Mutating a nanobody against human SPTBN5

A methionine on a helix stood out in a binding site otherwise built largely of strands and loops. The site belonged to human spectrin beta chain, non-erythrocytic 5 (SPTBN5), and the binder was a nanobody. Every complex was modelled and every outcome predicted, with nothing measured.

Target sequence: TPTMEGSLEFKQHLLPGGRQPSSSSWDSCRGNLQGSSLSLFLDERMAAEKVASIALLDLTGARCERLRGRHGRKHTFSLRLTSGAEILFAAPSEEQAESWWRALGSTAA

Starting nanobody: EVQVVESGGGLVQPGGSLRLSCAASGFTFSNYDYAMGWYRQAPGNQHERVAIITSGGSTNYPDSVKGRFTISRDNAKNTGYLQMNSLKSEDTAVYYCATRPDYTFSGIWDYWGQGTQVTVSS

Numbering ran sequentially along each chain, without an antibody scheme. Initially, the nanobody's CDR2 loop lay against target Leu42, Met46, Ala52 and Ile54. Its CDR3 loop supplied hydrogen bonds and nonpolar packing, while its framework met a serine-rich target loop.

Trial 1, Ser58→Leu + Arg100→Val, ranked far worse than the start. Binder Ser58 in CDR2 had only grazed target Ala52, whereas Arg100 in CDR3 had hydrogen-bonded to the backbone of target Ile54. Valine's side chain cannot make that bond, a plausible cause, but the mutant could not be placed reliably and neither mutation was isolated.

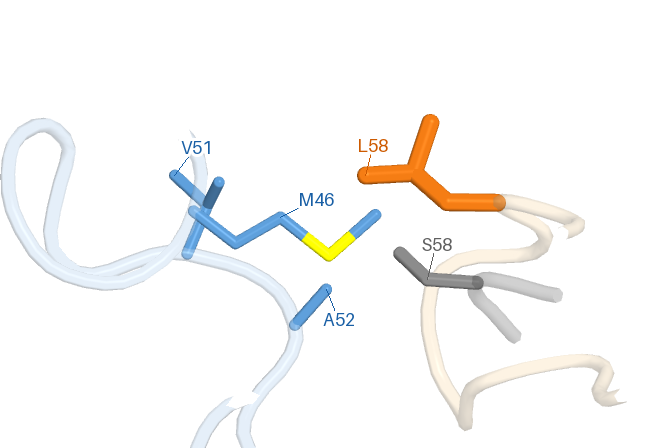
Ser58→Leu, with the old side chain gray, the new one orange, and target Met46, Val51 and Ala52 blue. In every panel, a dashed line is a polar contact in that particular model; some don't hold up in repeat predictions, and the text doesn't count them.

Trial 2, Pro101→Val + Trp109→Leu, brought a large predicted loss. In CDR3, Pro101 had made no lasting target contact, while the backbone of Trp109 had hydrogen-bonded to target Gln12. The large ring may have helped position that backbone, though the new complex was too uncertain to tell.

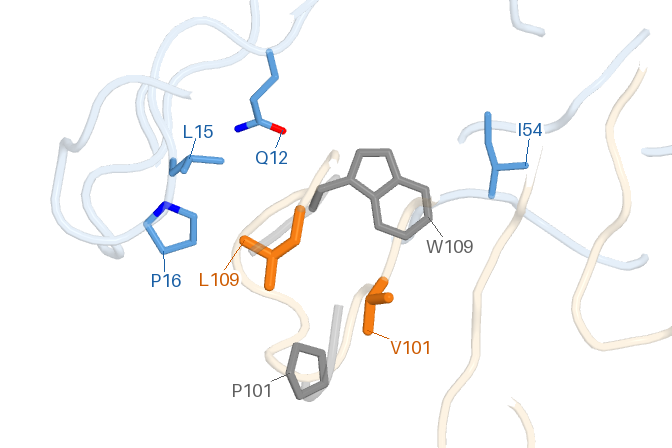
Pro101→Val + Trp109→Leu, with target Gln12, Leu15, Pro16 and Ile54.

In trial 3, Pro101→Val + Asp102→Gly scored above the start and became the running best. Neither CDR3 position consistently touched the target before or after, so contacts did not explain the gain. Removing proline's backbone constraint or adding glycine's flexibility might have helped the loop settle.

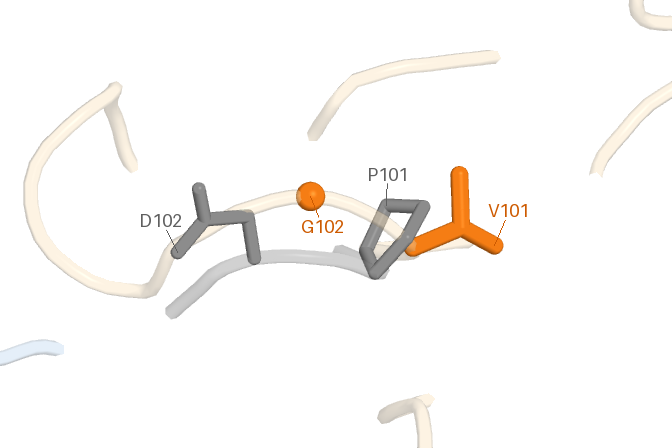
Pro101→Val + Asp102→Gly, with no target residue near enough to draw.

Trial 4, Phe105→Lys + Asp110→Ser, was predicted to bind much more weakly than the running best. In CDR3, Phe105 had rested against target Leu56 and Asp58, and the backbone of Asp110 had bonded to target Arg19. No dependable arrangement emerged. Losing aromatic packing, or a negative charge near that arginine, could have been responsible.

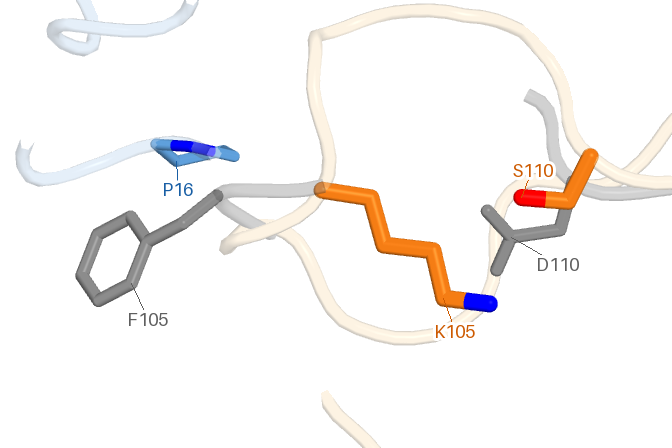
Phe105→Lys + Asp110→Ser near target Pro16, with the old binder overlaid on the new pose.

Trial 5, Gly102→Asp + Trp109→Phe, scored far below the running best. Binder Gly102 had lacked a steady partner, and the fate of the bond between binder Trp109 and target Gln12 was unclear in the unreliable model. Both smaller replacements for tryptophan had now accompanied losses, suggesting that its bulk mattered, although neither was tested alone.

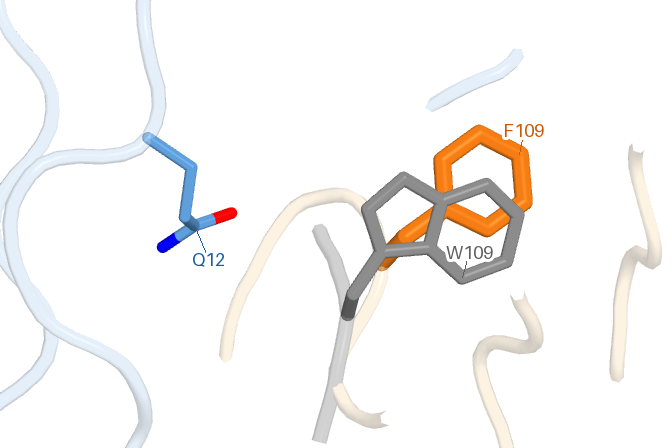
Trp109→Phe, with target Gln12.

With Val101→Gly + Gly102→Asp, trial 6 ranked far worse. Both positions still lacked stable target contacts. Framework Tyr39 and Arg49 gained contacts with target Asp27, and binder His47 with target Ser25, but binder Arg100 lost its bond to target Ile54. This suggested that CDR3 residues could influence the interface indirectly, through loop shape.

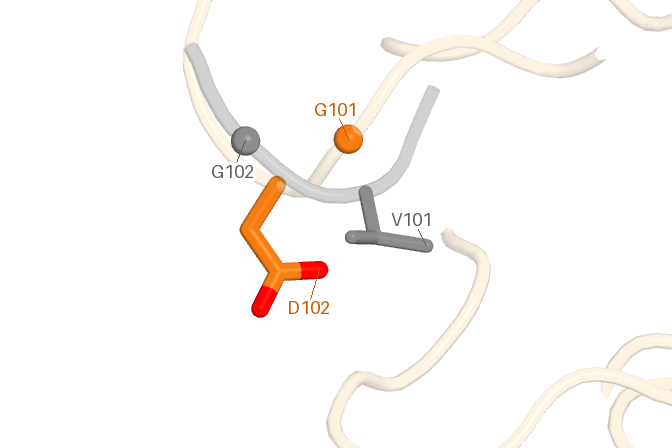
Val101→Gly + Gly102→Asp, with no target residue within drawing range.

Trial 7, Gly102→Asp + Thr104→Lys, gave a predicted gain. In CDR3, Thr104 had brushed target Leu56 and Leu57, and lysine brushed only Leu56. Binder Asp102 found no steady partner, and framework Tyr96 lost its packing against target Ser23, so the contacts offered no clear explanation. The new running best carried Val101 and Lys104, with the original Asp102 restored.

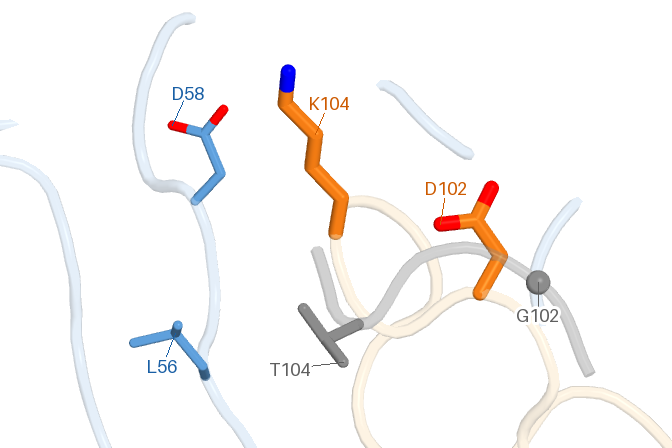
Gly102→Asp + Thr104→Lys, with target Leu56 and Asp58.

Trial 8, Arg100→Tyr + Lys104→Thr, ranked far below this running best and yielded no trustworthy pose. Binder Lys104 had merely skimmed target Leu56, while Arg100 had bonded to the target's Ile54 backbone. A rigid tyrosine might not reproduce arginine's flexible reach, though the reversion could also have contributed.

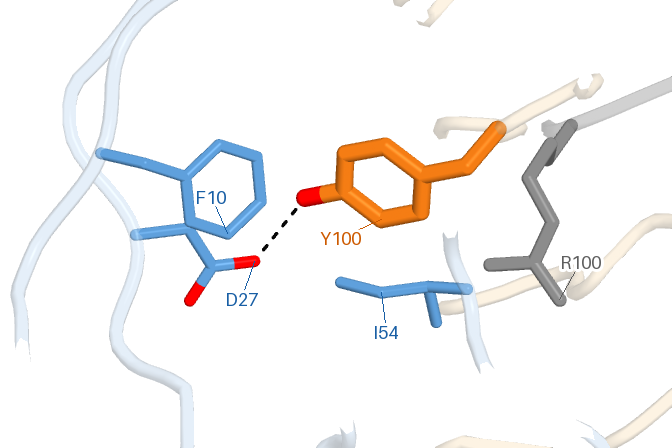
Arg100→Tyr, with target Phe10, Asp27 and Ile54 and the old binder superimposed on the new pose.

For trial 9, Ser58→Asp + Lys104→Thr, the predicted loss was large. Binder Ser58 had lightly touched target Met46 and Ala52, and aspartate packed against Ala52, while binder Thr104 held no contact. The framework also gained packing along target Ser23 to Ser25. More contact was not enough, perhaps because a charge beside nonpolar residues sheds water without compensation.

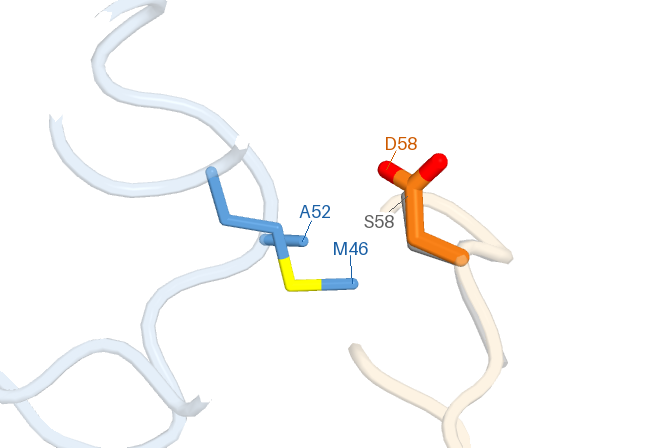
Ser58→Asp, with target Met46 and Ala52.

Trial 10, Thr54→Ser + Ser58→Glu + Lys104→Thr, was predicted to bind far more weakly. Binder Thr54 in CDR2 had packed against target Ala52, and serine lacked its methyl group. Glutamate again introduced charge near that nonpolar patch. With three mutations and an uncertain complex, the cause remained open.

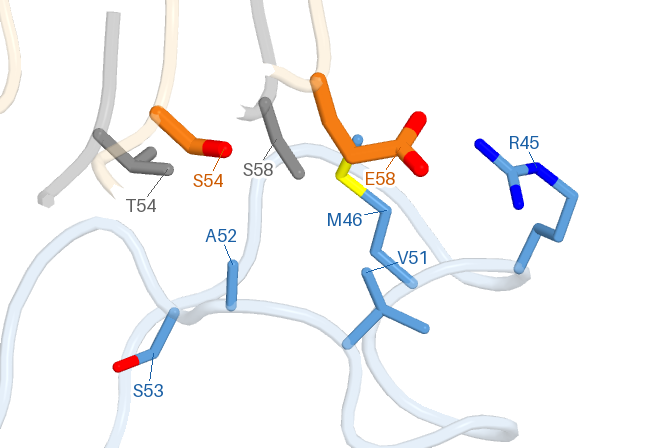
Thr54→Ser + Ser58→Glu, with target Arg45, Met46, Val51, Ala52 and Ser53.

In trial 11, Thr54→Tyr + Lys104→Thr ranked slightly better. Where binder Thr54 had met only target Ala52, tyrosine spread across Met46, Ala52, Ser53 and Ile54, a largely nonpolar surface plausibly suited to a broad ring. Binder Thr104 made no steady contact, and Tyr96 regained target Ser23. However, binder Ile52 and Ile108 lost packing against target Leu42 and Leu40, respectively, and binder Asn60 lost a hydrogen bond to target Asp43, possibly limiting the gain. The running best now carried Tyr54 and Val101.

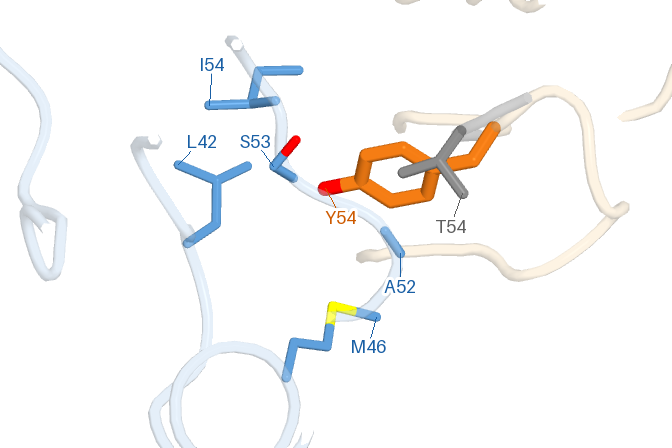
Thr54→Tyr, with target Leu42, Met46, Ala52, Ser53 and Ile54.

Trial 12, Tyr54→Thr + Arg100→Ser, scored far below the running best and had no reliable placement. It removed both the ring that covered target Ile54 and the arginine that bonded to its backbone. Serine was probably too short to substitute for arginine.

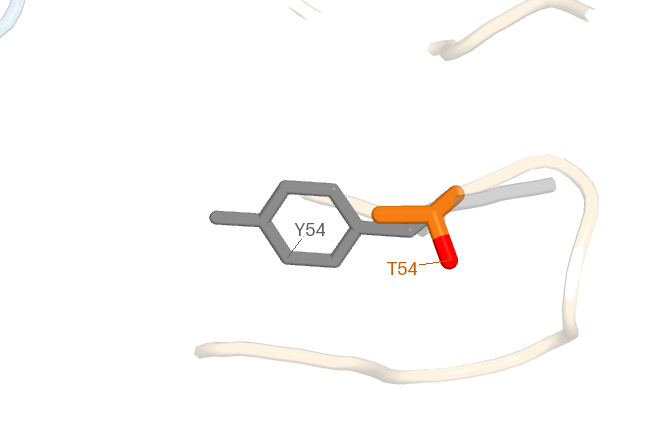
Tyr54→Thr, with the old binder laid over the new pose and no target residue close enough to show.

Trial 13, Tyr54→Thr + Val101→Tyr, produced a large predicted loss, again without a credible pose. It removed the CDR2 ring from the patch around target Met46. Binder Val101 had made no persistent contact, so any harm from tyrosine there might have come from crowding the loop.

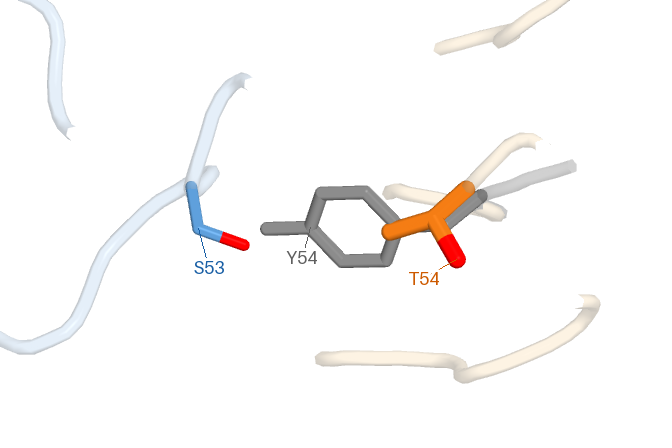
Tyr54→Thr near target Ser53, with the old binder overlaid on the new pose.

Trial 14, Tyr54→Thr + Asn60→Tyr, ranked far worse. In CDR2, position 60 exchanged packing against target Leu42 for Arg45, Met46 and Val51, but Thr54 made no steady contact. Framework Gln46 and His47 gained contacts on the target's serine-rich loop. A ring elsewhere in CDR2 apparently could not replace the one at position 54.

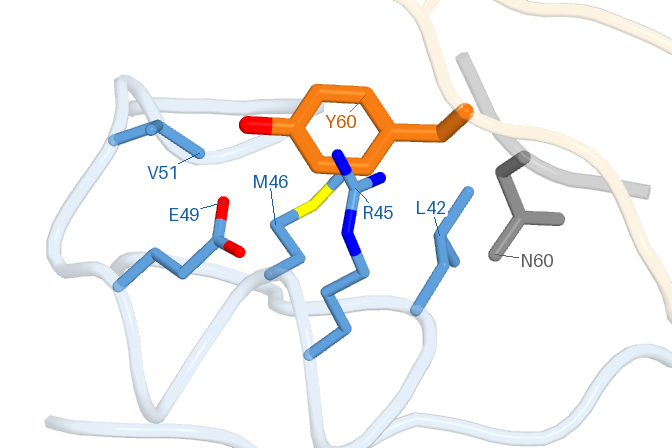
Asn60→Tyr, with target Leu42, Arg45, Met46, Glu49 and Val51.

The best design overall came from trial 11. It differed from the start by Thr54→Tyr + Pro101→Val and ranked far better than it.

Final nanobody: EVQVVESGGGLVQPGGSLRLSCAASGFTFSNYDYAMGWYRQAPGNQHERVAIIYSGGSTNYPDSVKGRFTISRDNAKNTGYLQMNSLKSEDTAVYYCATRVDYTFSGIWDYWGQGTQVTVSS

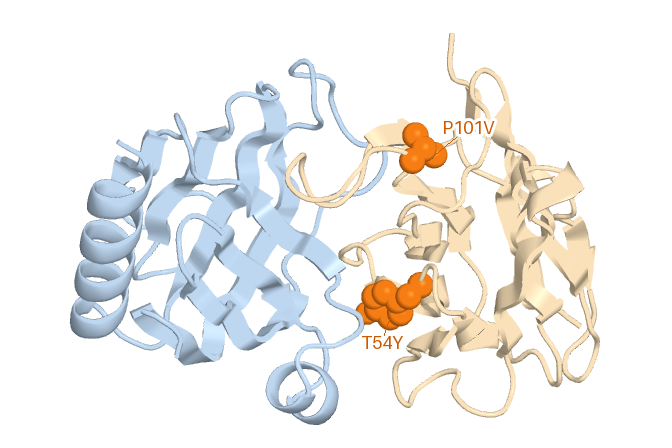
The final complex, with the target pale blue, the binder pale orange, and Thr54→Tyr + Pro101→Val as orange spheres.

Against this target, the predictions favored a binder with an aromatic ring at position 54 covering the patch around target Met46, and arginine at 100 reaching the target's Ile54 backbone. In CDR3 they also favored valine at 101, phenylalanine at 105 and tryptophan at 109, which in the final model also packed against target Ile54. These preferences were inferred from combined mutations.

Unmutated binder residues carried much of the remaining interface: Arg49 formed a salt bridge with target Asp27, nonpolar Ile108 met target Phe10 and Ile87, and the rings of His47, Tyr96 and Trp112 lay around target Ser23. The predictions disfavored designs with leucine or an acid at binder position 58, glycine or tyrosine at 101, a replacement for Arg100, or a smaller side chain at 109.